# Designing a minibinder for a DUF2591 protein

The target is a DUF2591 domain-containing protein from the Klebsiella/Raoultella group.

Target sequence: MKVKTANLSGVQLDYAVACSINMGQPILHITSETLFVELAMKVFSPSAKWDQCGELMEKYSISCYQSADPATGKVFHWVGVNELVAPGRRRGLIADNPRVAVCRAVVFAKFGDEIELPDELEGAA

Starting binder: SNNLSPREKVRQAVSKRADLSEEEFEEFLRFRGDDIGADVASPDFEKIIDSYLEMFRVVKAHRAAQ

However plausible, all structures and binding effects here are computed, not measured.

## Helices 2 and 4

Problem: Does F31→I/R32→I/V58→I/H62→R improve or worsen predicted binding?

Solution: It improves it, and this variant becomes the current lead. In helix 4, H62 lay against target H29; the longer, positive R62 reaches target I27 and M41 and forms a salt bridge with E38, replacing one from binder R63. I58 keeps target H29 and F36 but leaves T31. In helix 2, I31 gives up phenylalanine's packing but retains the backbone hydrogen bond to target V43, while I32 only grazes the surface. Binder loop residue D35 gains hydrogen bonds to target K49, W50 and D51. No substitution earns the credit alone.

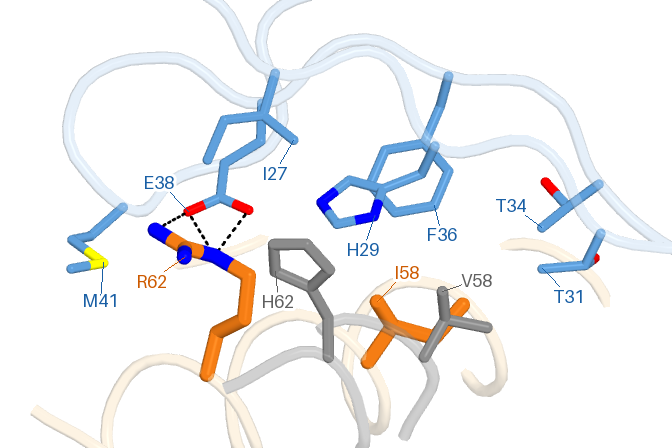
V58→I/H62→R near target H29, F36 and E38, with old side chains gray, new ones orange and target residues blue. In every panel, a dashed line is a polar contact in that particular model; a bond that most other predictions lack is treated as absent in the text.

Problem: Does R30→A/D39→E/Y52→L/R63→Q show enhanced predicted affinity over the current lead?

Solution: No, greatly diminished. L52 trades tyrosine's hydrogen bond to target K49 for packing on F36, and Q63 loses arginine's bond to the target M41 backbone. E39 preserves a salt bridge with target K49, but the binder shifts and its D35 releases the backbone of target W50 and D51.

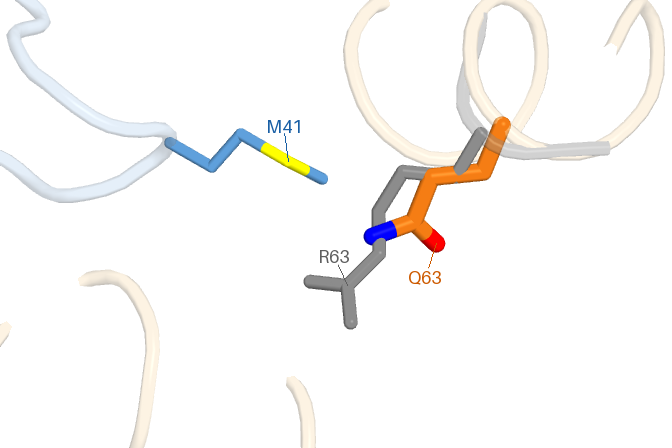
R63→Q beside target M41, with the old binder overlaid on the new pose.

Problem: Does R30→D/I31→F/E54→H/I58→T impair predicted binding?

Solution: Yes, it is impaired. F31 regains packing on target F36, K42 and V43, and D30 makes a backbone hydrogen bond with K42. However, H54 loses glutamate's bond to target T31, the smaller, polar T58 leaves target F36, and binder D35 loses bonds to target K49 and W50. These losses may outweigh the gains.

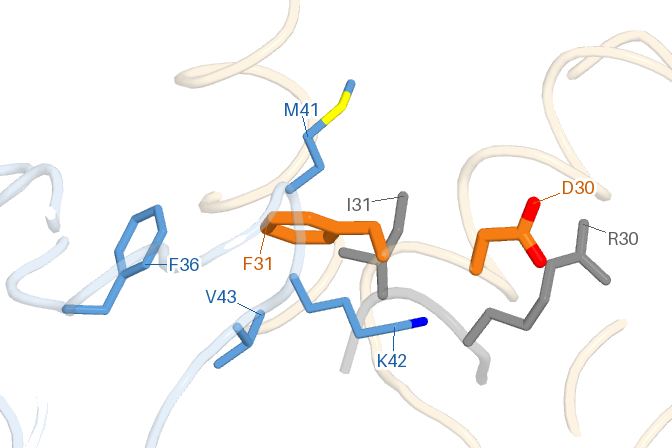
I31→F/R30→D beside target F36, K42 and V43.

Problem: What is the likely effect of I32→F/E54→D/M55→V/R62→M?

Solution: A large predicted loss, with no reliable pose to inspect. M62 cannot form a salt bridge with target E38, and the shorter V55 may not reach target F36 and V43 as methionine does.

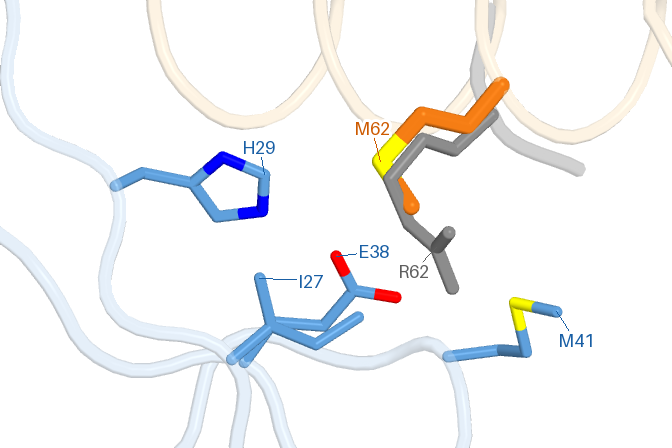
R62→M near target E38 and M41, overlaid on the lead's pose.

Problem: Is I31→R/D35→E/E54→K/R62→E predicted to be a weaker or stronger partner?

Solution: Much weaker, it appears, and its placement is uncertain. In the lead's arrangement, E62 would face the like charge of target E38, and the longer E35 could disturb the loop's hydrogen bonds.

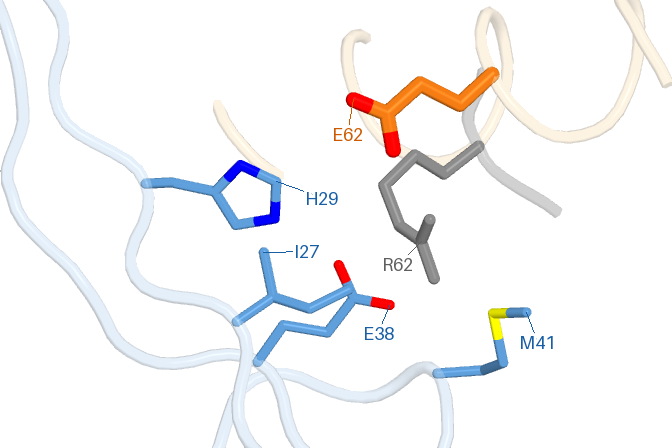
R62→E near target I27 and E38, overlaid on the lead's pose.

Problem: Does I31→F/E54→Q/R63→T improve or worsen predicted binding?

Solution: It worsens it. F31 adds packing on target K42 and V43, but Q54 bonds to target E33 instead of T31, and the short T63 leaves target M41. As in the earlier F31 variant, binder D35 loses bonds, perhaps because a ring at 31 reseats the nearby loop.

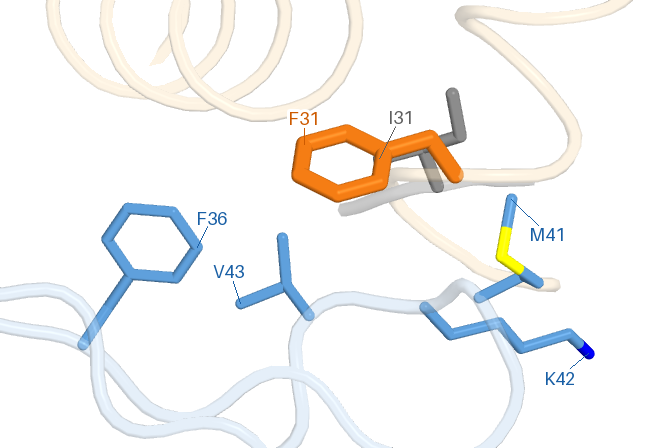
I31→F beside target K42 and V43.

Problem: Does I32→M/Y52→R/R63→E/Q66→R show enhanced predicted affinity?

Solution: No, sharply diminished. The binder shifts: R52 lies on target F36 and V43 rather than bonding to K49, which M32 now engages through a backbone bond. Near the binder's end, E63 and R66 largely abandon target M41, and binder D35 again releases target W50 and D51.

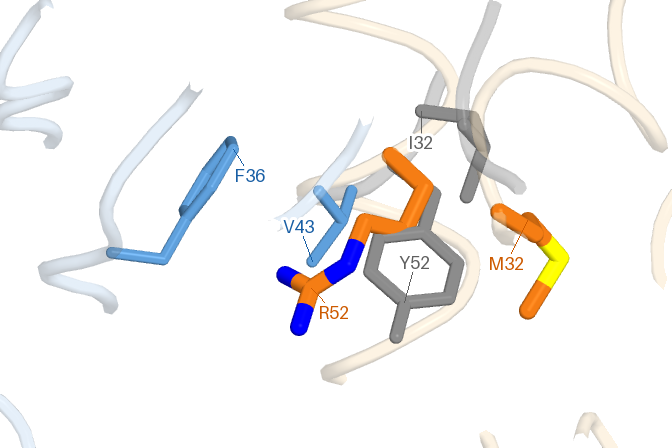
Y52→R/I32→M with target F36 and V43, the old binder overlaid on the new pose.

Problem: Does A18→V/R30→D/Y52→D impair predicted binding?

Solution: No, it improves binding, and this variant becomes the current lead. R30 only brushed the similarly positive target K42, whereas D30 forms a salt bridge with it. D52 gives up the hydrogen bond to target K49, and loop position 18 stays off the interface. Charge pairing is the likeliest explanation, though D30 is not isolated, and in an earlier, weaker variant it made no such bridge.

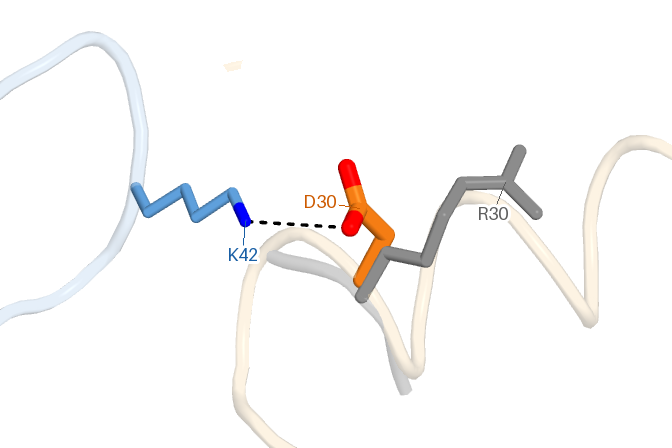
R30→D beside target K42.

## The patch around target F36 and V43

Problem: What is the likely effect of S51→E/M55→L/R57→K?

Solution: A large predicted loss. L55 adds target E38 and K42 to methionine's F36 and V43 contacts, E51 moves onto that hydrophobic pair, and K57 stays clear. But the binder shifts, breaking the links from its D30, I31 and D35 to target K42, V43 and K49.

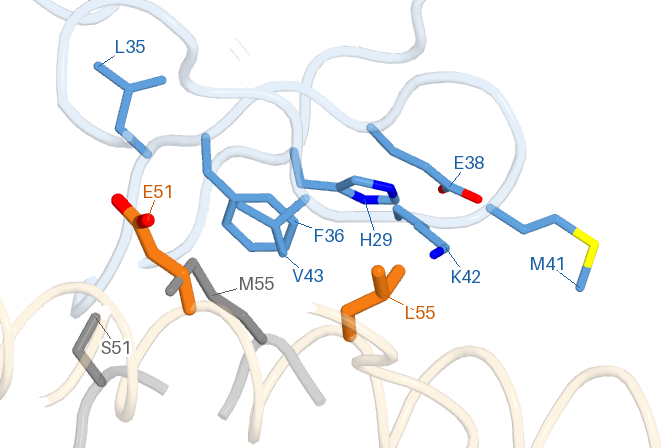
M55→L/S51→E near target F36, K42 and V43.

Problem: Is N3→G/F28→Y/M55→L predicted to be a weaker or stronger partner?

Solution: Far weaker, with no dependable pose. Binder N3 and F28 had no lasting target contact, so suspicion falls on replacing flexible M55 with branched leucine, although effects on the fold remain possible.

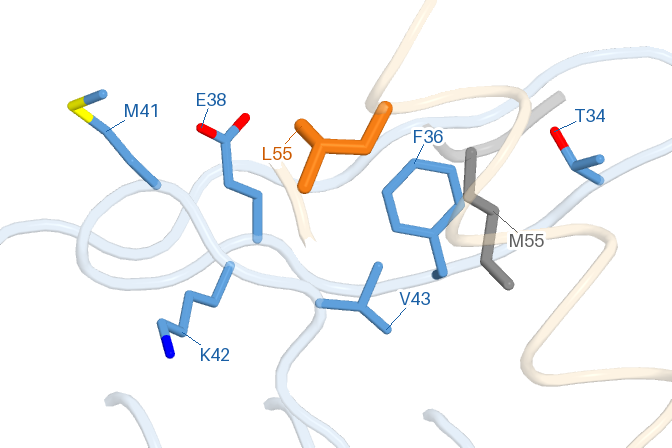
M55→L near target F36 and V43.

Problem: Does D34→P/E46→D/M55→L improve or worsen predicted binding?

Solution: It worsens it greatly, leaving the pose unresolved. P34 removes a negative charge near target D51 but may constrain the loop; binder E46 had no steady contact. Leucine at 55 is common to three heavy losses, suggesting a poor fit against target F36 and V43.

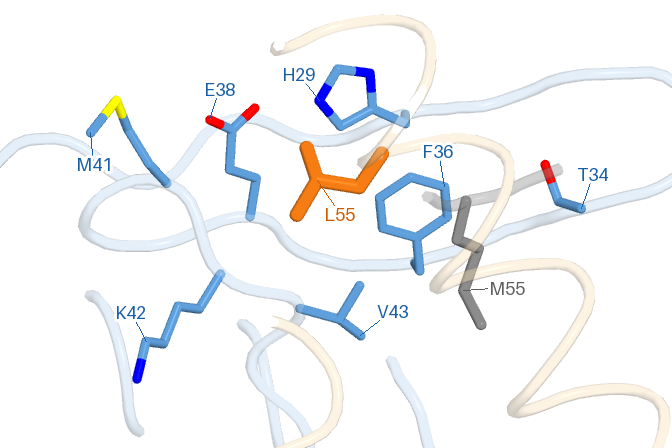
M55→L among target F36, M41 and V43.

## The loop at 34–35 and the flanking helices

Problem: Does I32→L/D34→E/E54→Q/R63→Q show enhanced predicted affinity?

Solution: No, much diminished. L32 gains a backbone bond to target K49 and E34 only skims D51, but Q54 moves from target T31 and T34 to F36, and Q63 leaves M41. The displaced binder also loses links made by its D30, I31 and D35.

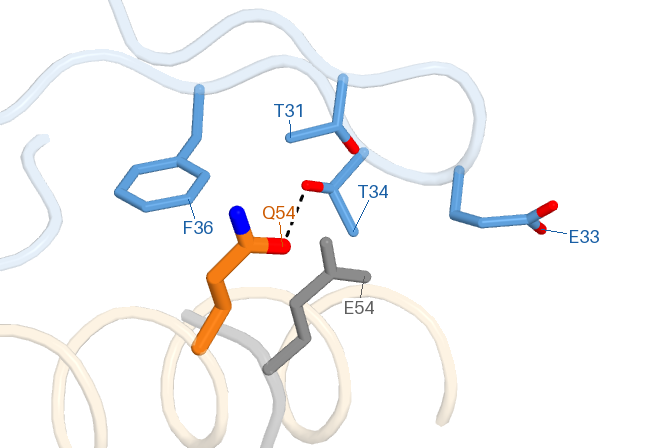
E54→Q near target T31, T34 and F36.

Problem: Does I31→L/D35→A/R62→E impair predicted binding?

Solution: Yes, severely, and no trustworthy pose emerges. A35 lacks the carboxylate that accepts hydrogen bonds from the backbone of target W50 and D51, while E62 would probably repel target E38.

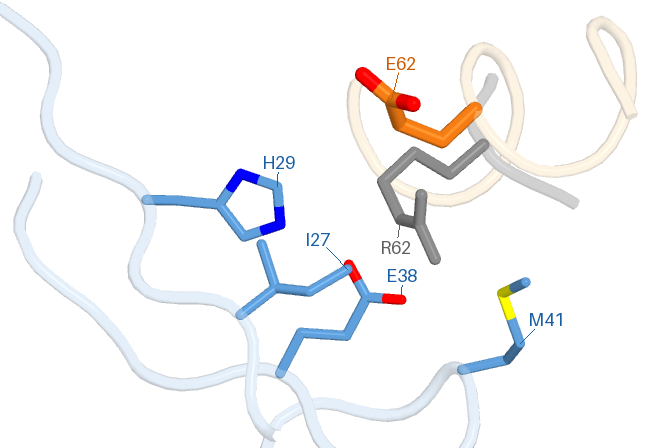
R62→E near target E38 and M41, overlaid on the lead's pose.

Problem: What is the likely effect of D30→Q/E54→S/I58→T/V59→H?

Solution: A large predicted loss, without a settled pose. Neutral Q30 cannot salt-bridge to target K42, and S54 may fall short of T31. T58 and H59 put polar groups where isoleucine and valine covered target F36.

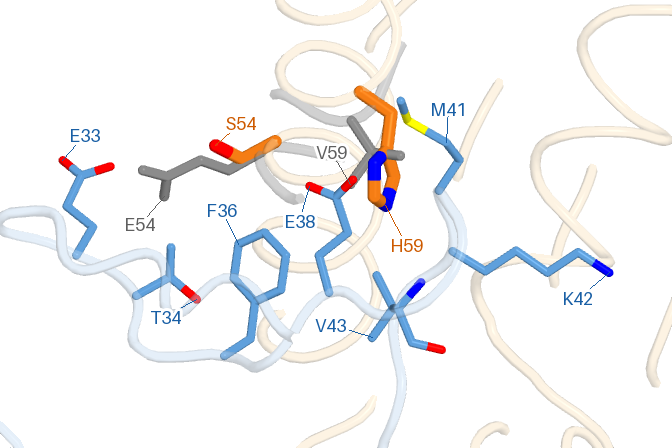
V59→H/E54→S near target T34, F36 and E38, overlaid on the lead's pose.

Problem: Is D30→E/D35→E/E54→D/R63→M predicted to be a weaker or stronger partner?

Solution: Much weaker, and it cannot be placed reliably. The acidic swaps keep their charge but change their reach toward target K42, W50 and T31, so length may matter. M63 also lacks arginine's side-chain donors for the target M41 backbone.

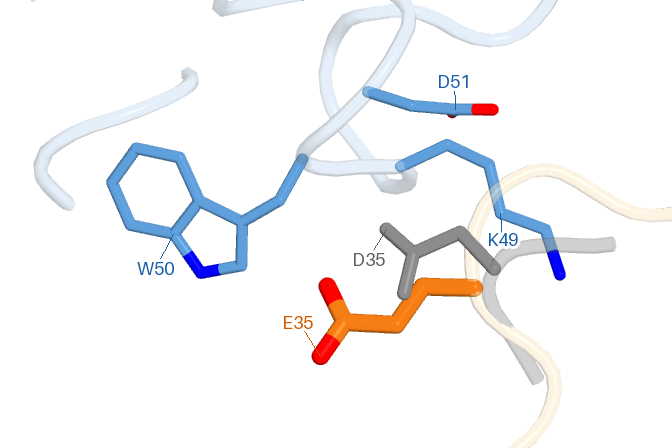
D35→E beside target K49, W50 and D51, overlaid on the lead's pose.

Problem: Does I31→A/D39→N/Q66→N improve or worsen predicted binding?

Solution: It worsens it greatly. In a shifted pose, A31 leaves target V43 and N66 leaves M41. Neutral N39, in helix 3, loses the salt bridge with target K49. Binder D52 takes over that bridge, apparently without compensating for links lost by D30 and D35.

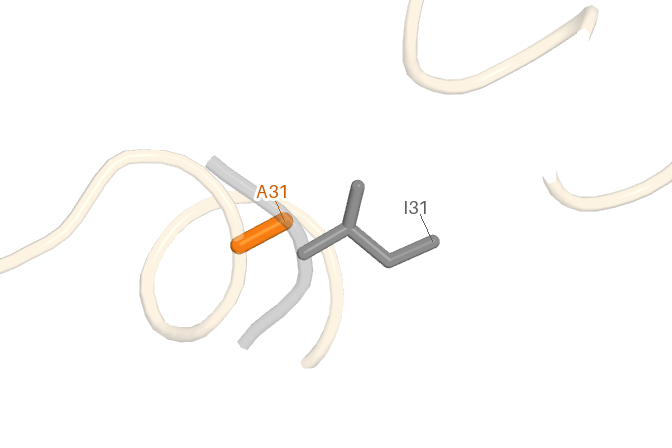
I31→A, with the old binder overlaid on the new pose and no target residue close enough to draw.

Problem: Does I31→M/E54→H/I58→P/R62→H show enhanced predicted affinity?

Solution: No, greatly diminished, with no credible pose. Proline probably distorts helix 4 where I58 covered target H29 and F36, and H62 is a poor substitute for arginine's charge beside target E38.

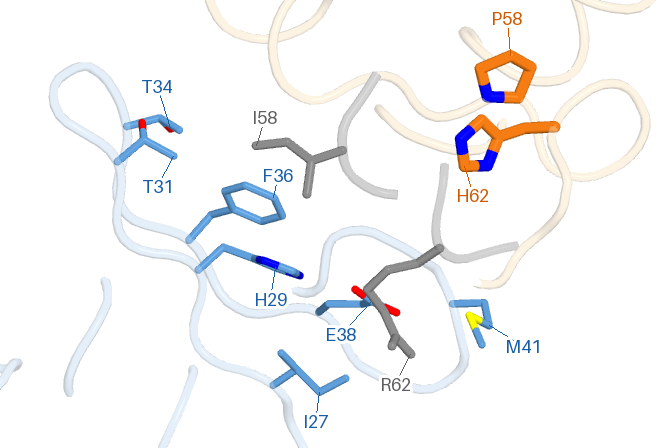
R62→H/I58→P near target H29, F36 and E38, overlaid on the lead's pose.

## What the target wants

The best design carries F31→I/R32→I/V58→I/H62→R plus A18→V/R30→D/Y52→D. It has a confidently modelled interface and is predicted to bind far better than the starting binder.

Final binder: SNNLSPREKVRQAVSKRVDLSEEEFEEFLDIIGDDIGADVASPDFEKIIDSDLEMFRIVKARRAAQ

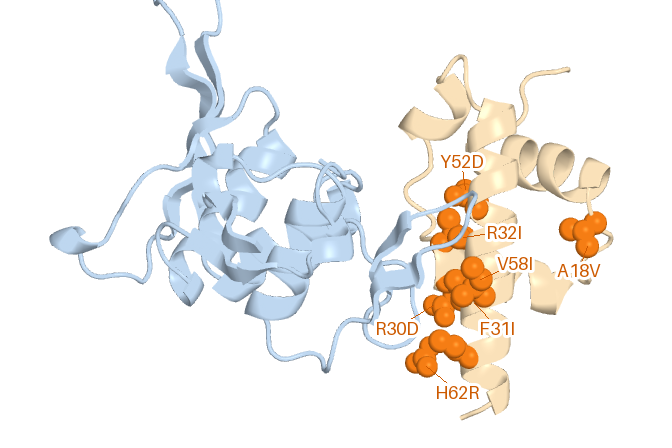
The final complex, with target pale blue, binder pale orange and substituted side chains as orange spheres.

Because substitutions come in groups, individual preferences are inferences. The predictions favor hydrophobic binder residues M55, I58 and V59 over target F36, bordered by polar ones: E54 bonding to target T31, R62 pairing with target E38, and R63 and Q66 resting on target M41.

They also favor acidic binder residues at 30 and 39 for target K42 and K49, isoleucine at 31 with its backbone bonded to target V43, and a short aspartate at 35 holding the backbone of target W50 and D51.

The predictions argue against leucine at 55, polar residues or proline at 58, and replacing either arginine at 62–63. Above all, avoid trading the existing hydrogen bonds for extra packing: every weaker variant with an interpretable pose loses at least one bond from binder D35.